# Refining a minibinder against a DUF5678 domain

The target is a DUF5678 domain-containing protein from Cyanophyceae.

Target sequence: MTDSISQEQAQEMLRWLNKNRDTVLDLYKNQYIAYNEKGVIAHGENLQNVLEEANTTNQEFVIYLVPSCRYSIQILPIQV

Starting binder: SNAEIRRQIRRTRFAIRLTKFAIIDGKQYVKEYKRILAEVEAKPPSEKVEEAIKEIKDAIANAKEQVRLGKKLLKELKEYEAKLLAKL

Every structure and effect described here is predicted, and none rests on a binding measurement.

## The middle of binder helix 2

Trial 1 combines Y29D in binder helix 1 with Q66E in helix 2, and the modelled complex seems much more tightly bound. Both original residues lean on target I75. Afterward the binder sits differently, with D29 only grazing target V80, while E66 forms salt bridges with target R21 and R70 and rests against target Y64, hydrogen-bonding to it. A carboxylate suits this positively charged site and plausibly drives the gain, although neither substitution is tested alone. Both carry forward into the current lead.

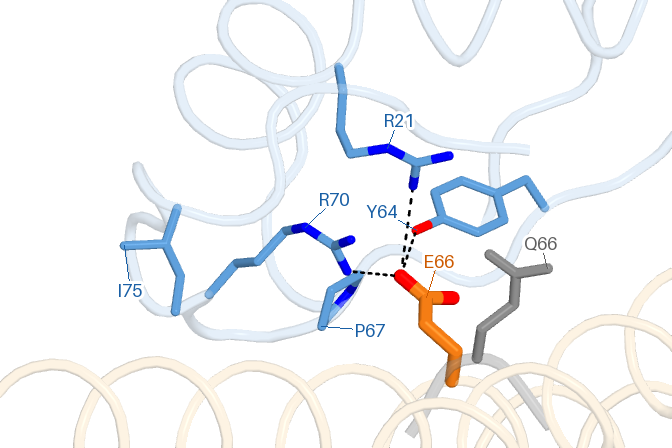
Q66E is shown with target R21, Y64, P67, R70 and I75, with the old side chain gray, the new one orange and target residues blue. Here and below, any dashes link polar atoms that lie close in one sampled model; the text follows the consensus of the predictions, so the two can differ.

Trial 2, N62Q, loosens the binder's predicted hold relative to the current lead. Binder N62 lies against target loop residues R70 and Y71 and hydrogen-bonds to the Y71 backbone. Glutamine keeps the Y71 interactions but loses R70, and binder D58 also parts from Y71. The amide chemistry is unchanged, so the extra length is the likely problem, and N62 stays.

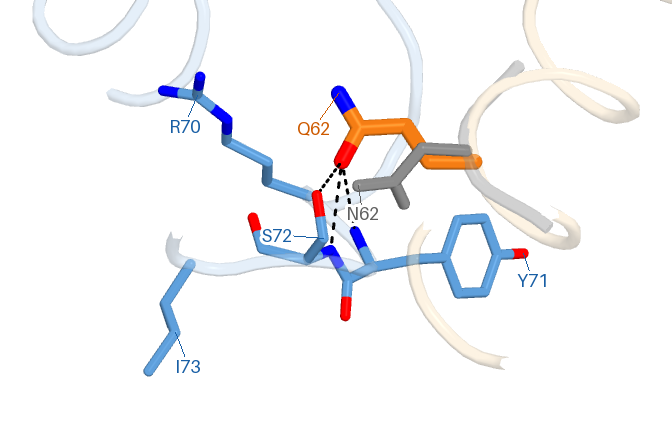
N62Q is shown with target R70, Y71, S72 and I73.

## Toward the C-terminal end of helix 2

In trial 3, the binder bearing A61P and L77F is predicted to engage the target far less tightly than the current lead. F77 extends the leucine's contact with target L47 to L51 and I63, but P61 gives up the alanine's contact with target Y71. Proline lacks the backbone NH that a helix needs, so distortion may outweigh any added hydrophobic contact. The phenylalanine's own effect is unresolved, and both are dropped.

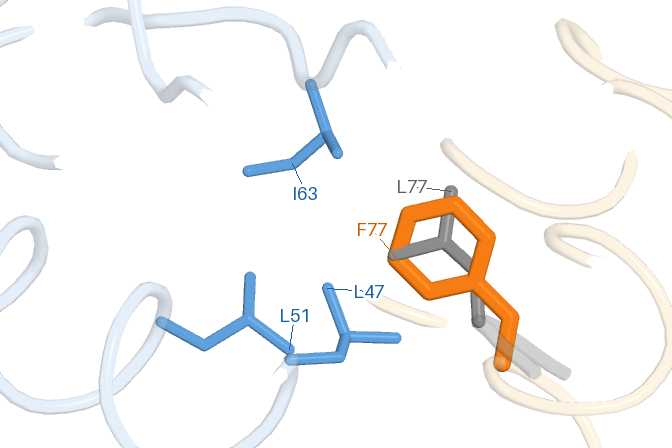
L77F is shown with target L47, L51 and I63.

In trial 4, it would seem that L73V with Y80L leaves predicted affinity much lower. Binder L73 nestles among target Y32, L47, I63 and Y64; the shorter valine keeps Y32 and I63 and meets L65, but loses L47 and Y64. L80 still touches target Q48 and L51, as the tyrosine does. Smaller side chains probably fill this largely hydrophobic surface less well, and neither is kept.

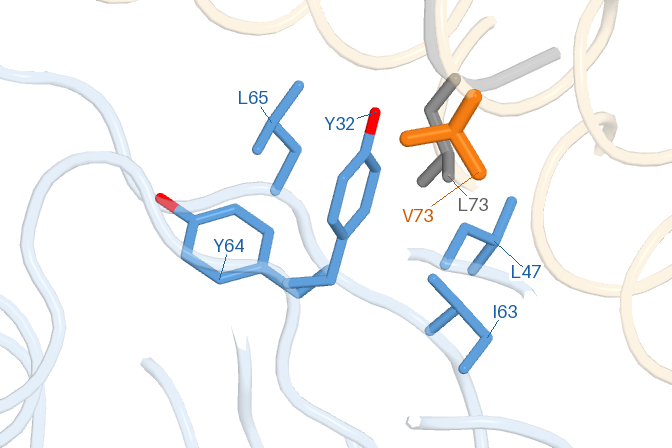
L73V is shown with target Y32, L47, I63, Y64 and L65.

Trial 5 introduces E76K and L77K, and computationally this binder compares very unfavorably with the current lead. In the lead, binder E76 lies against and hydrogen-bonds to target Y32, while L77 covers target L47. The variant cannot be placed reliably on the target, so its contacts are unknown. Reversing one charge and putting another against a hydrophobic patch could each be costly, and the pair is rejected.

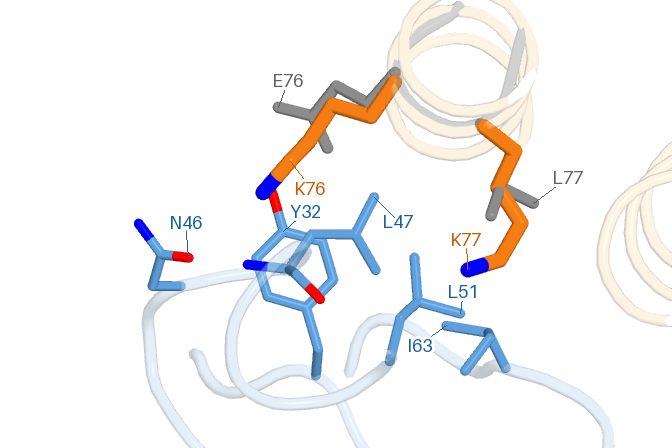
E76K and L77K are laid onto the current lead's pose, with target Y32, N46, L47, L51 and I63.

## Around the target's R70–L76 loop

Trial 6 tests N62R, and the predicted verdict is a severely impaired binder. Arginine retains contact and a hydrogen bond with target Y71 but loses R70. Binder D58 and A61 also leave Y71, and the salt bridge from binder E66 to target R70 disappears. A long, positive side chain may both crowd the loop and repel R70, so asparagine remains.

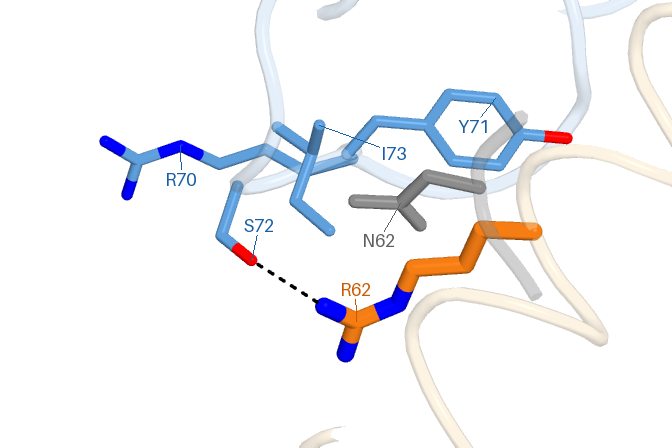
N62R is shown with target R70, Y71, S72 and I73.

With A52P and D58N in trial 7, the modelled complex seems about as tightly bound as the current lead's. Binder position 52 merely brushes the target loop, at I75 before and L76 after. N58 rests on target Y71 just as the aspartate does, suggesting that this contact needs no charge. Neither substitution is adopted.

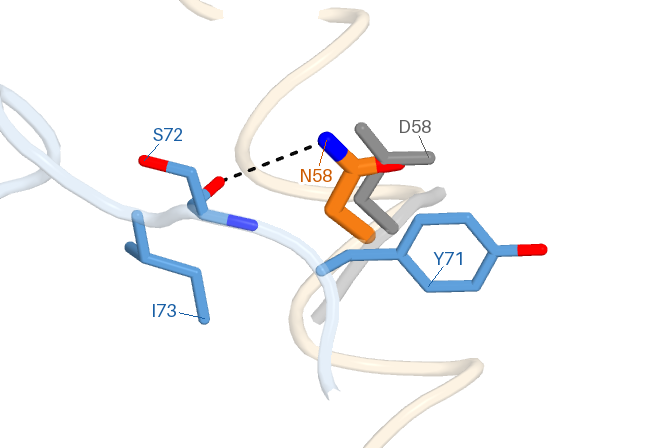
D58N is shown with target Y71, S72 and I73.

In trial 8, E55K with I56R leaves the predicted hold about as it is. Binder E55 touches target I75 and hydrogen-bonds to its backbone, whereas K55 lies against target I73. Position 56 has no lasting target contact with either side chain. A new hydrogen bond from binder D58 to target S72 may offset the lost one, and the current lead stands.

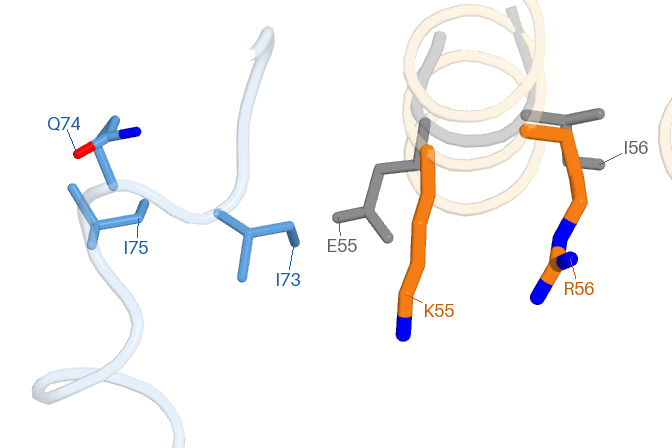
E55K and I56R are shown with target I73, Q74 and I75.

In trial 9, the binder bearing R10K and N62Y is expected to engage the target less tightly than the current lead. In helix 1, K10 loses the arginine's salt bridge with target E60. Y62 still touches target Y71 but forfeits the backbone hydrogen bond and the R70 contact, and binder E66 again loses its bridge to R70. Either substitution could contribute, though every larger residue tried at position 62 disturbs this loop contact. Both are discarded.

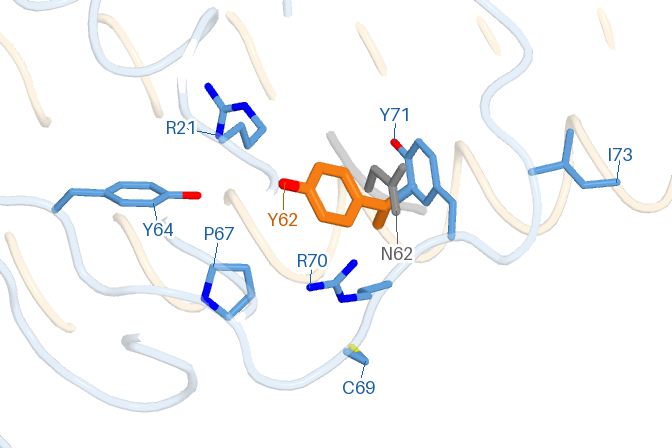
N62Y is shown with target R21, Y64, P67, C69, R70, Y71 and I73.

In trial 10, L69F with Y80L appears to lower predicted affinity sharply. F69 adds target V66 to the leucine's contacts with L65 and P67, yet the salt bridge from binder E66 to target R70 breaks. This time L80 loses target Q48 and scarcely reaches L51. The ring at 69 may displace its neighbors, but Y80L also features in trial 4's large loss, so the cause stays open. Neither carries forward.

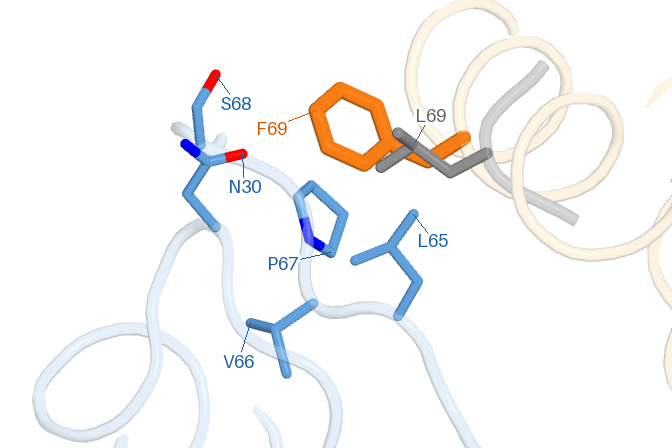
L69F is shown with target N30, L65, V66, P67 and S68.

## Helix 1 and the margins of the interface

Trial 11 makes A15N in helix 1, and computationally this binder compares favorably with the current lead. The alanine hardly reaches target I63. Asparagine settles against target V62 and I63 and hydrogen-bonds to the backbone of F61 and I63. Its amide can both donate and accept hydrogen bonds, which likely lets it satisfy the exposed edge of this strand. A15N joins the current lead.

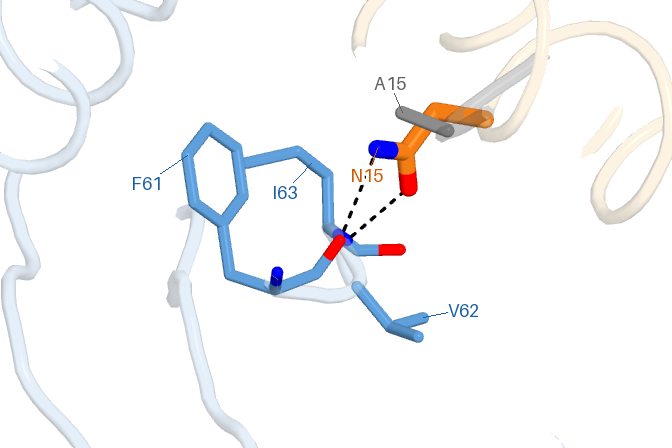
A15N is shown with target F61, V62 and I63.

For trial 12, E55Q, the predicted verdict is an equivalent binder. In the updated lead, binder E55 only skims target I73 through L76, while Q55 rests on L76. Charge seems to matter little at this margin, in keeping with trial 8, and E55 stays.

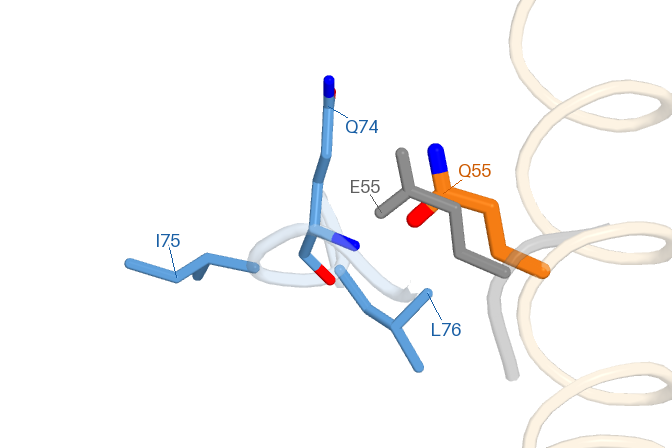
E55Q is shown with target Q74, I75 and L76.

With N15A and K72E in trial 13, the modelled complex seems more loosely bound. Restoring alanine removes binder position 15's hydrogen bonds to the target strand. E72 keeps the lysine's contact with target L65 but loses its hydrogen bond to target Y32. Given trial 11, the reversion could account for the decline, so the cost of K72E is uncertain. The current lead keeps N15 and K72.

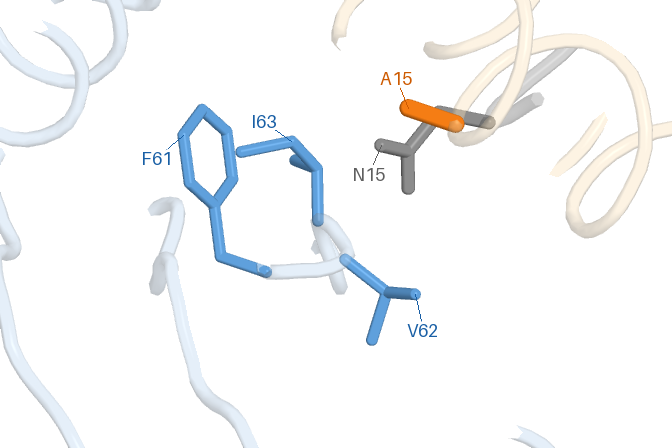
N15A is shown with target F61, V62 and I63.

Trial 14, R10Y, leaves the predicted hold essentially unchanged. Binder R10 now rests on target D3, whereas tyrosine lies against target I5 and hydrogen-bonds to its backbone. This looks like an even trade along the target's N-terminal loop, and it is not adopted.

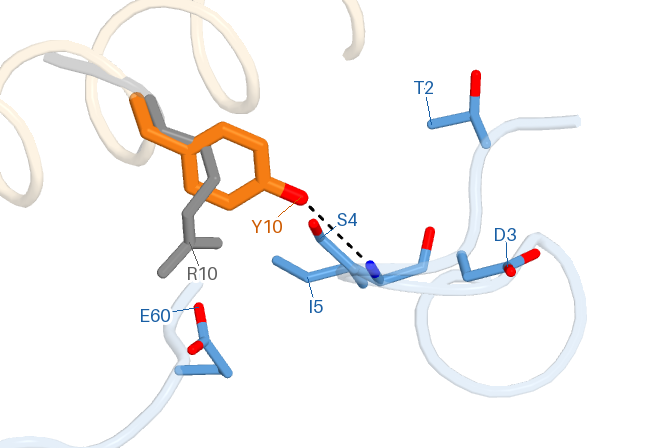
R10Y is shown with target T2, D3, S4, I5 and E60.

In trial 15, the binder bearing Y33R is predicted to engage the target about as tightly as the current lead. Binder Y33 only grazes target I75, and arginine finds no stable partner. There is apparently little to lose here, and Y33 remains.

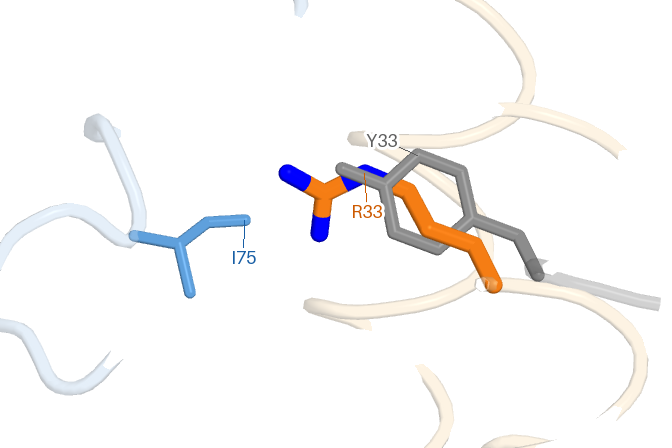
Y33R is shown with target I75.

In trial 16, it would seem that Q8H with K83Q leaves predicted affinity where it is. Binder H8 touches target N55 as the glutamine does, while Q83, in helix 2, gives up the lysine's hydrogen bond to target Q48. That peripheral bond may be worth little because water can replace it. Neither substitution is kept.

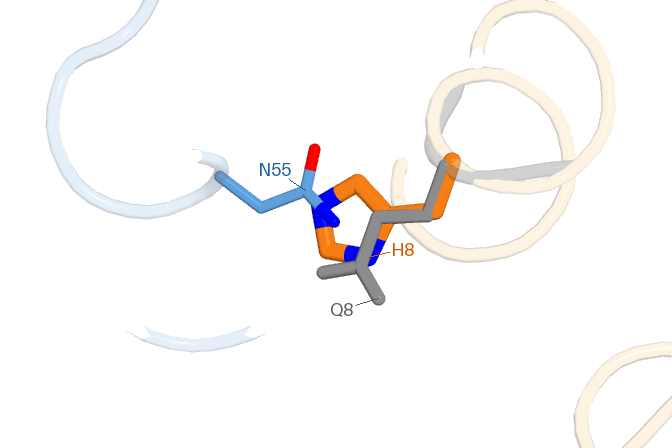
Q8H is shown with target N55.

## The resulting complex

The best design is the lead from trial 11, carrying A15N, Y29D and Q66E. It is predicted to bind far better than the starting binder, with a confidently modelled interface.

Final binder: SNAEIRRQIRRTRFNIRLTKFAIIDGKQDVKEYKRILAEVEAKPPSEKVEEAIKEIKDAIANAKEEVRLGKKLLKELKEYEAKLLAKL

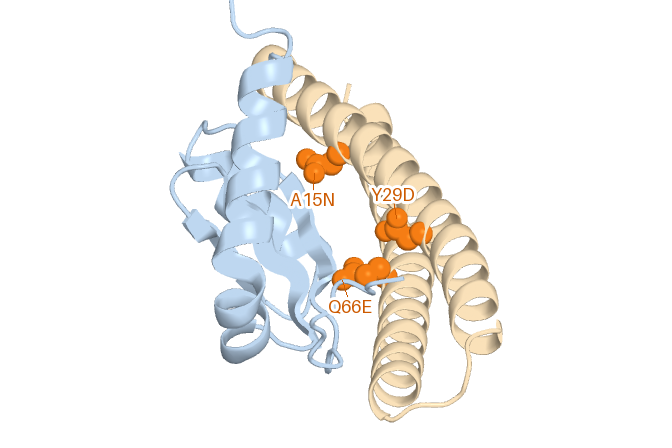
The whole final complex is shown with the target pale blue, the binder pale orange and the side chains that differ from the start as orange spheres.

## What this target wants

The predictions favor an acidic residue at binder position 66, facing target R21, R70 and Y64, although that evidence comes paired with Y29D. They also favor asparagine at two backbone-binding sites: position 15 against the target's F61–I63 stretch, and position 62 against the R70–Y71 loop, where larger side chains fare worse.

Along helix 2, the models support keeping leucines at 69, 73 and 77 and tyrosine at 80 over the largely hydrophobic surface around target L47, L51, I63 and L65. Binder K72 and E76 supply hydrogen bonds to target Y32. These preferences come from paired substitutions, so individual contributions remain uncertain. Binder positions 8, 10, 33, 52, 55, 56, 58 and 83 appear more tolerant.

The predictions argue against extra length or positive charge at 62 and, less conclusively, against proline at 61, smaller residues at 73 and 80, and lysines at 76 and 77. Added bulk that gains local contacts while breaking the salt bridge from binder E66 to target R70 is also best avoided.